Mutational analysis of a minibinder against the phosphocarrier protein HPr

The target is the phosphocarrier protein HPr from unclassified Chloroflexota.

Target sequence: MPSIELVVQNPTGLHARPAMLFARAAGACAARVTIENLDREGPPVDAKSLILVLSKGVERGHRIRLTAEGPDADEALRSLRELVESGIGEGAEGAKGA

Starting minibinder sequence: SEEAERELAEALRQAYREFRKNGKASYSEFRRRLKEILRKFGYPPEEAAEIADFLLEQLLARQ

The predicted pose of the binder on its target:
């Protein structure tokens, strides 16, 4: 099963609104997608569920692992990587002056 | 904070469990409960409404 590791760089992390946007994007994918917070204990959870994503307590600077299974797994991971790296509607802290 | 996010997730999950157990509760009442929980955790009313609507969509779609 393909997986990627990312650092969340937007100011509020996966707080309620960024978490909602993330879960919505994951829900648009046919693949099953799980999210794990590598900087906190706990198992991977369904990335399509806002409640479960919130339960991981992902904050700015945390490392996450996204794992996908299904016919569009690689595309799902690419799309979610692009979303996270864009800052999930908040902009990435590490971005140079734009 | 981390603790607040976990507490929020548990409160939302419990509200859904109560909604499913109570066959007489309307979707409008459930939405109001979700908003109340979000407001108690510090979200502005407009943001709480937006998030509550998304949660309602997710939880009903799982049926």
């Amino acid at each position: 099963m393909p997986s990627i590791e990312l650092v969340v760089q937007n100011p509020t992390g996966l707080h309620a609104r960024p978490a909602m946007l993330f879960a919505r994007a994951a829900g648009a994918c046919a693949a099953r997608v799980t999210i794990e917070n590598l900087d906190r204990e706990g198992p991977p959870v369904d990335a399509k569920s806002l409640i479960l994503v919130l339960s991981k307590g992902v904050e700015r600077g945390h490392r996450i692992r996204l794992t996908a299974e299904g016919p569009d797994a690689d595309e799902a991971l690419r799309s979610l990587r692009e979303l996270v790296e864009s800052g999930i509607g908040e902009g990435a802290e590490g971005a140079k002056g734009a | 904070s981390e603790e607040a996010e976990r507490e929020l997730a548990e409160a939302l999950r419990q509200a859904y469990r109560e909604f499913r157990k109570n066959g007489k509760a309307s979707y409008s009442e459930f939405r109001r409960r979700l908003k109340e929980i979000l407001r108690k955790f510090g979200y502005p009313p407009e943001e709480a409404a937006e998030i509550a609507d998304f949660l309602l969509e997710q939880l009903l779609a799982r049926q």

Every structure and every effect on binding described here is predicted by computation, not measured.

The first candidate carries E50R and ranks lower than the starting design, which remains the parent. Binder E50, on helix 3, forms a salt bridge with target R17 and lies against target M20. The arginine variant cannot be placed reliably on the target, so its contacts are unknown. A likely cause is that reversing the charge turns attraction to R17 into repulsion.

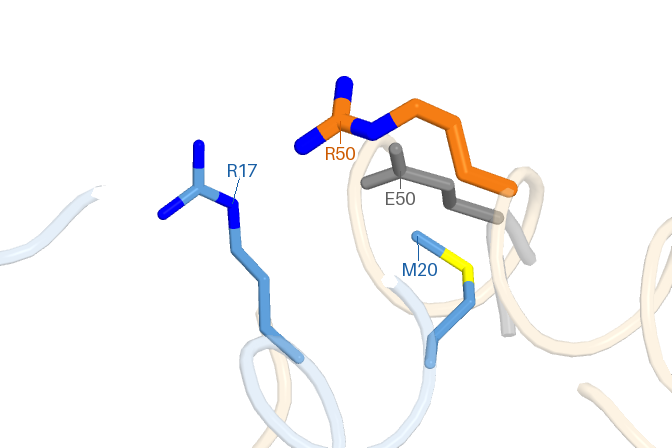
E50R beside target R17 and M20, with the old side chain in gray, the new one in orange and target residues in blue. Throughout, dashed lines are the polar contacts of just the one model drawn; the text follows the consensus of the predictions, so the two can differ.

With E2I, the modelled interaction stays about the same, and the parent is kept. Binder E2, on helix 1, makes a salt bridge with target R40 and a backbone hydrogen bond with target E59, whose negative charge is close to its own. Isoleucine keeps only the packing against R40. Relief from the like charge may offset the loss of the polar contacts.

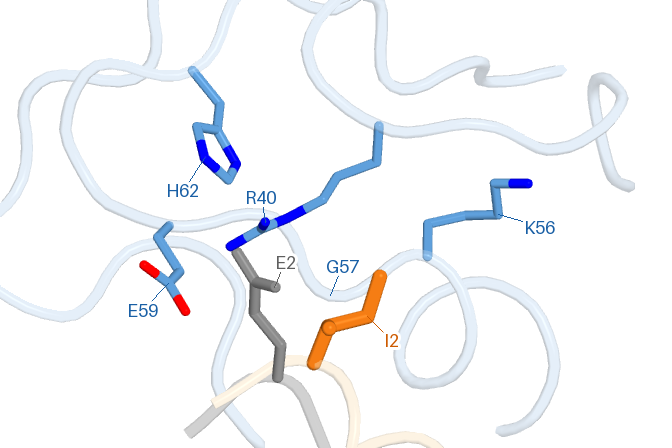
E2I with target R40, G57 and E59.

E50Q leaves the ranking essentially unchanged and is not adopted. Glutamine gives up the salt bridge with target R17 and only grazes target M20. Set beside E50R, this suggests that the position tolerates losing its negative charge more readily than gaining a positive one.

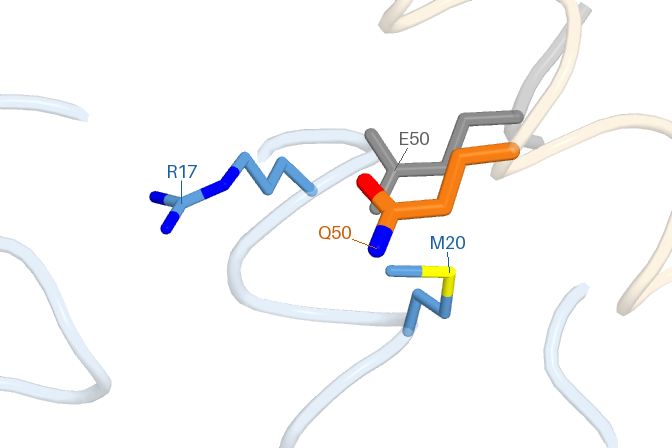
E50Q with target R17 and M20.

L59F has no clear effect on predicted binding, so the parent stands. Binder L59, on helix 3, makes marginal contact with target I51, and phenylalanine finds no consistent partner. The position appears too peripheral for a larger hydrophobic group to matter.

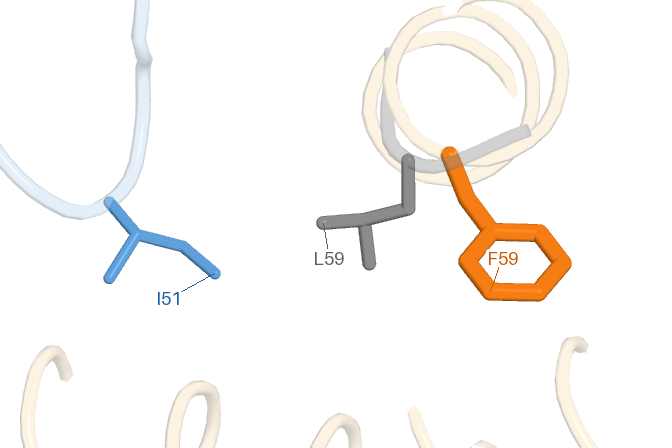
L59F with target I51.

L12W is predicted to weaken binding and is discarded. Binder L12, on helix 1, rests against target I51 in a pairing of two aliphatic side chains. With tryptophan, the model yields no dependable arrangement of the complex. The indole ring may be too bulky for the space that leucine fills.

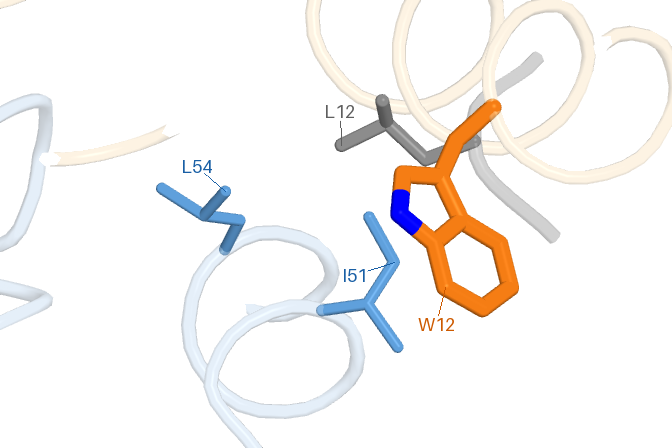
L12W with target I51 and L54.

The R6H candidate ranks level with the parent and is set aside. Binder R6, on helix 1, just reaches target S55, while histidine brushes target R40, L54 and S55. None of these contacts is substantial, which fits the lack of change.

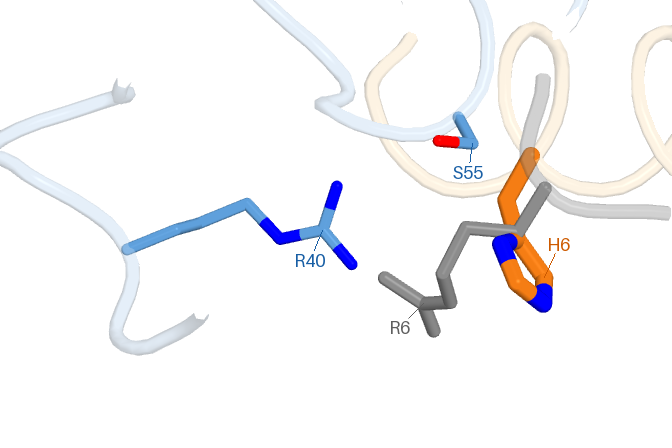
R6H with target R40 and S55.

E2Y+L59F leaves the modelled interaction about as strong as before, and the parent is retained. Tyrosine at binder position 2 lies against target R40 and G57 and keeps the backbone hydrogen bond with target E59, while both the salt bridge and the like-charge pairing disappear. Binder F59 this time settles against target I51. Together, these exchanges bring no net gain.

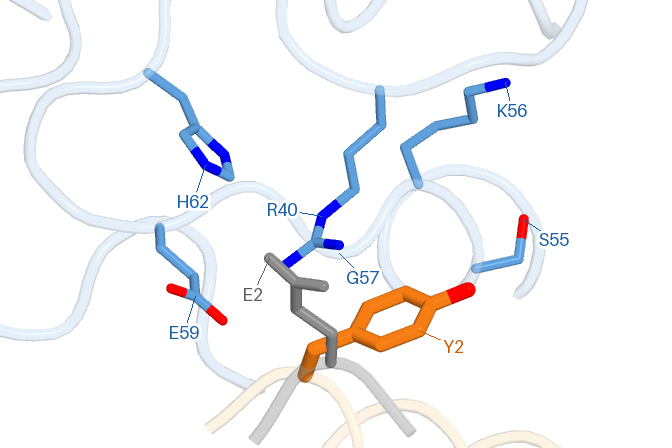
E2Y, from E2Y+L59F, with target R40, G57 and E59.

Predicted binding is much the same with R6K, which is not carried forward. Lysine preserves the positive charge but loses the faint contact with target S55. As with histidine, the result suggests that this parent depends little on the side chain at position 6.

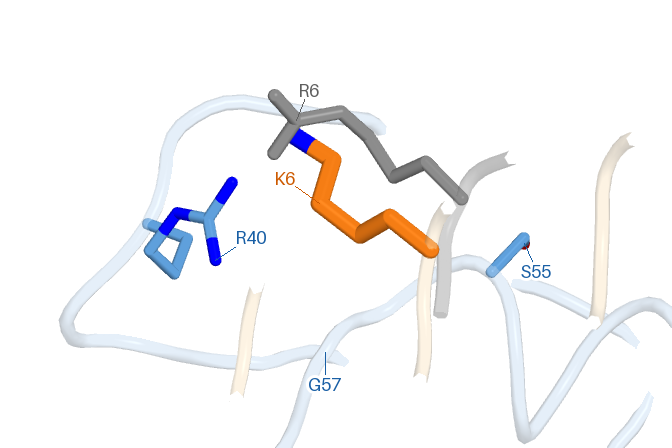
R6K with target R40, S55 and G57.

Y43V is predicted to strengthen binding greatly, and this candidate becomes the parent. Binder Y43, in the loop before helix 3, forms a hydrogen bond with target H15 and presses against target H15 and A16. Valine retains only a light touch on A16, so the contacts alone do not explain the gain. One possibility is that the large ring crowds this target loop and a smaller side chain lets the binder seat better.

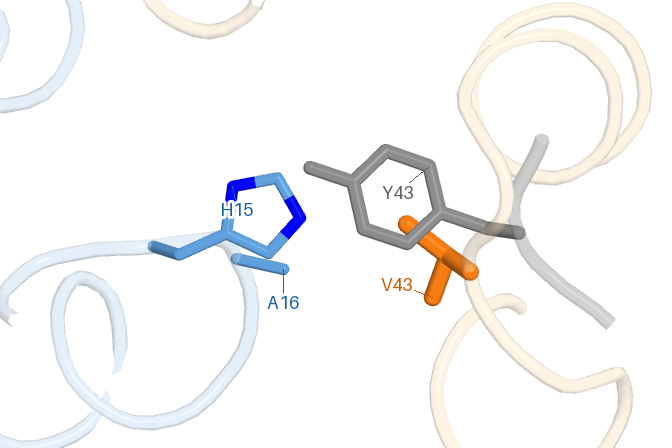
Y43V with target H15 and A16.

On the new parent, L55Q makes the modelled interaction weaker and is rejected. Binder L55, on helix 3, sits against both L50 and I51 of the target, whereas glutamine reaches only I51. A polar amide is probably a poor match for this hydrophobic patch, where it would shed water without gaining a hydrogen bond partner.

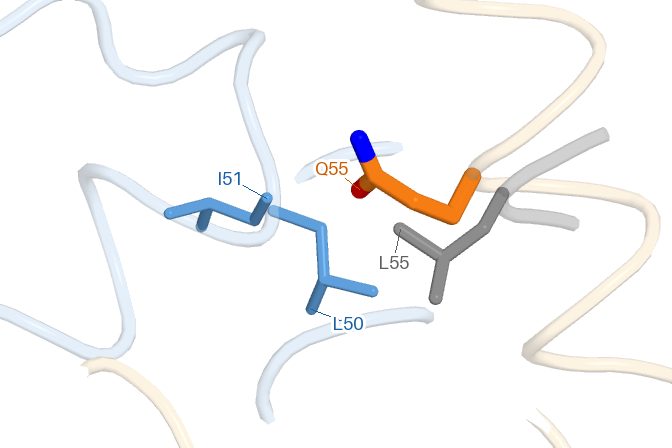
L55Q with target L50 and I51.

E47Q ranks about the same as the parent and is not kept. Glutamate and glutamine at this helix 3 position both lie against target R17, and binder L59 picks up a contact with target I51 in the variant. The contact with R17 seems not to require a negative charge at position 47.

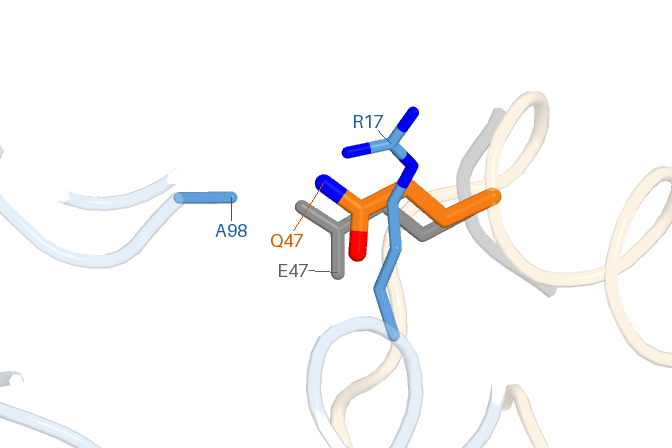
E47Q with target R17 and A98.

The E2Y+F30L candidate ranks higher, and both mutations join Y43V in the parent. Like the glutamate it replaces, binder Y2 contacts target R40 and E59 and makes a backbone hydrogen bond with E59, but it no longer places a negative charge beside that residue. Binder position 30, on helix 2, has no lasting target contact as either phenylalanine or leucine, so any effect there is presumably indirect. Reduced repulsion is a plausible contribution, but neither mutation is tested alone, and E2Y gives no gain when paired with L59F on the starting design. The improvement can be assigned only to the pair.

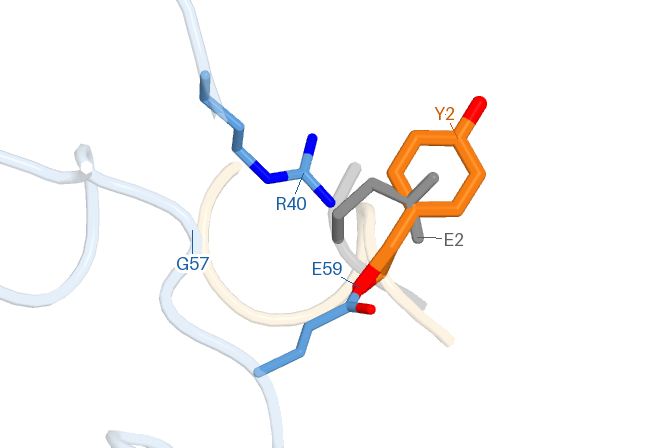
E2Y, from E2Y+F30L, with target R40, G57 and E59.

With I51M the modelled interaction gets weaker, and the parent keeps its isoleucine. Binder I51, on helix 3, fits against target A16, R17 and M20. Methionine maintains the contacts with A16 and M20 but loses R17. The branched isoleucine probably fills this site better than a longer, more flexible chain does.

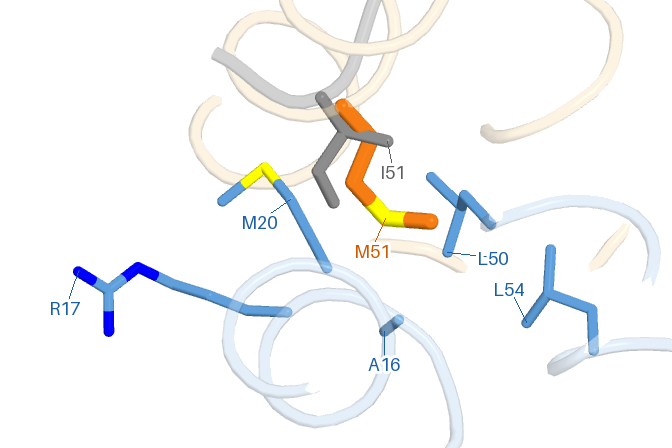
Binder mutation I51M with target A16, R17 and M20.

L12K ranks far lower than the parent and is dropped. The contact with target I51 vanishes, lysine finds no stable replacement, and the binder shifts on the target. Further along helix 1, binder Y2 loses its packing with target R40 and its hydrogen bond with target E59, and binder E5 parts from target H15. Taken with L12W, this suggests that position 12 anchors the helix and needs a side chain that is both nonpolar and moderate in size.

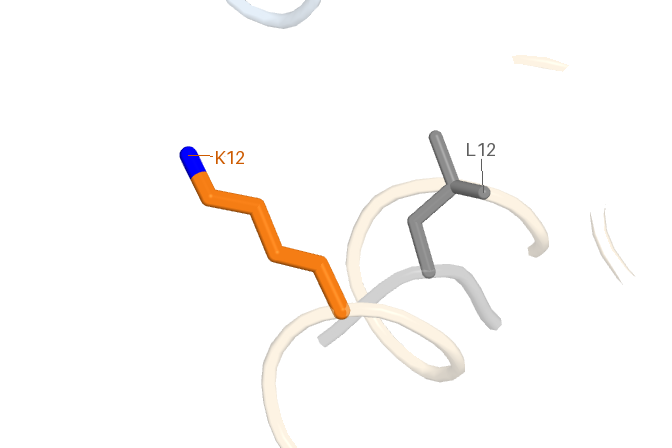
L12K, with the old binder laid onto the new pose and no target residue near enough to be drawn.

E5T strengthens the modelled interaction and is taken into the parent. Binder E5, on helix 1, touches target H15 but carries its charge close to target E59. Threonine removes that charge, forms a hydrogen bond with H15 and nestles against target H15, L54 and G57. Nearby, binder R6 gains contact with target G57, and binder L8 with target H15. A short, neutral side chain offering both a hydroxyl and a methyl group appears to let the helix sit more snugly on this partly polar surface.

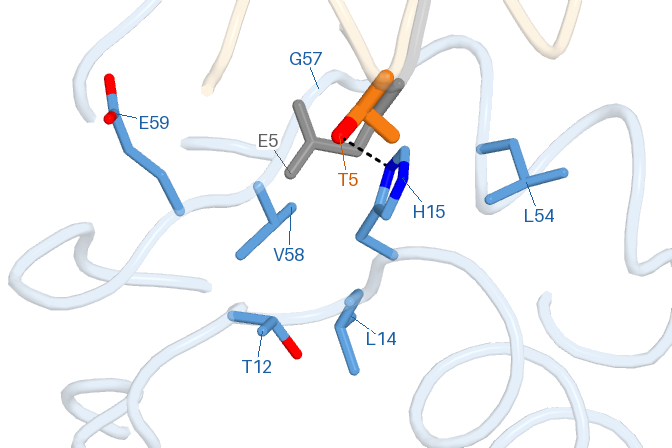
E5T with target H15, L54, G57 and E59.

Y16V makes no appreciable difference to predicted binding, and the parent is unchanged. Binder Y16, on helix 1, leans on target I51, which valine scarcely reaches. The variant also loses the contact between binder R6 and target G57 and brings binder E3 near the like charge of target E59. These changes carry no evident cost, suggesting that position 16 matters less than position 12 in covering target I51.

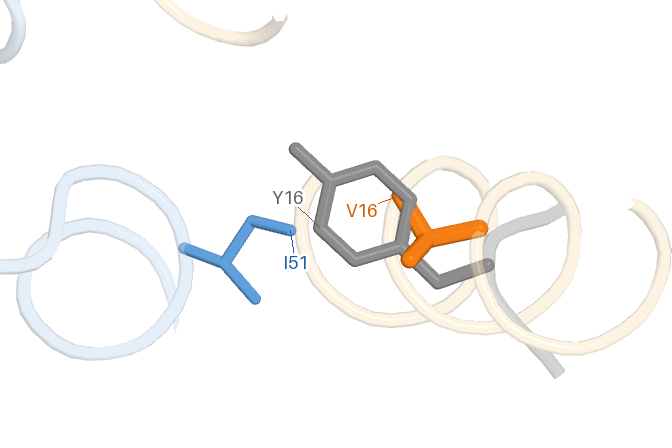
Y16V with target I51.

The best design overall is E2Y+E5T+F30L+Y43V. It ranks far higher than the starting design, and its interface is predicted with confidence.

Final sequence: SYEATRELAEALRQAYREFRKNGKASYSELRRRLKEILRKFGVPPEEAAEIADFLLEQLLARQ

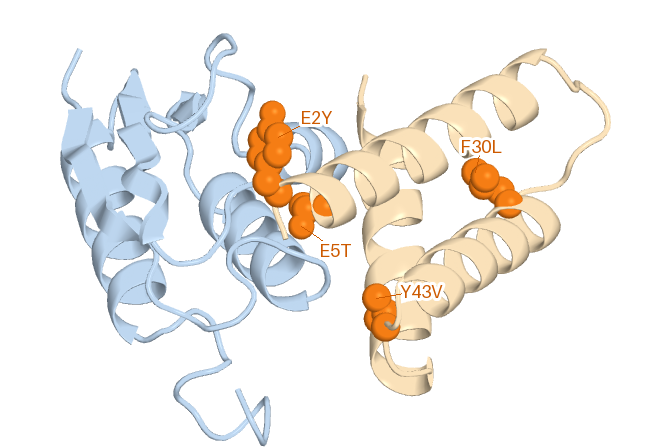
The whole final complex, with the target in pale blue, the binder in pale orange and the side chains that differ from the start as orange spheres.

The predictions favor a binder whose helices 1 and 3 cover the target's hydrophobic surface with medium-sized aliphatic side chains. Binder L12 meets target I51, binder L55 meets target L50 and I51, and binder I51 meets target A16, R17 and M20. Every replacement tried at these positions ranks lower, which argues against bulk or charge at 12, a polar amide at 55 and methionine at 51. Binder F54 lies across target M20, A23, R24 and L50, and binder Q58 forms hydrogen bonds with the backbone of target K48 and L50, although neither position is tested by mutation.

Around this core, the predictions favor small, neutral residues near target H15 and A16: valine in place of tyrosine at binder position 43, and a hydrogen-bonding threonine in place of glutamate at position 5. Tyrosine at binder position 2 is supported only together with leucine at 30, and removing the negative charge at 2 is not sufficient in the starting design. Facing target R17, binder positions 47 and 50 each accept glutamate or glutamine, but arginine at 50 is best avoided. The substitutions tried at binder positions 6, 16 and 59 make little predicted difference.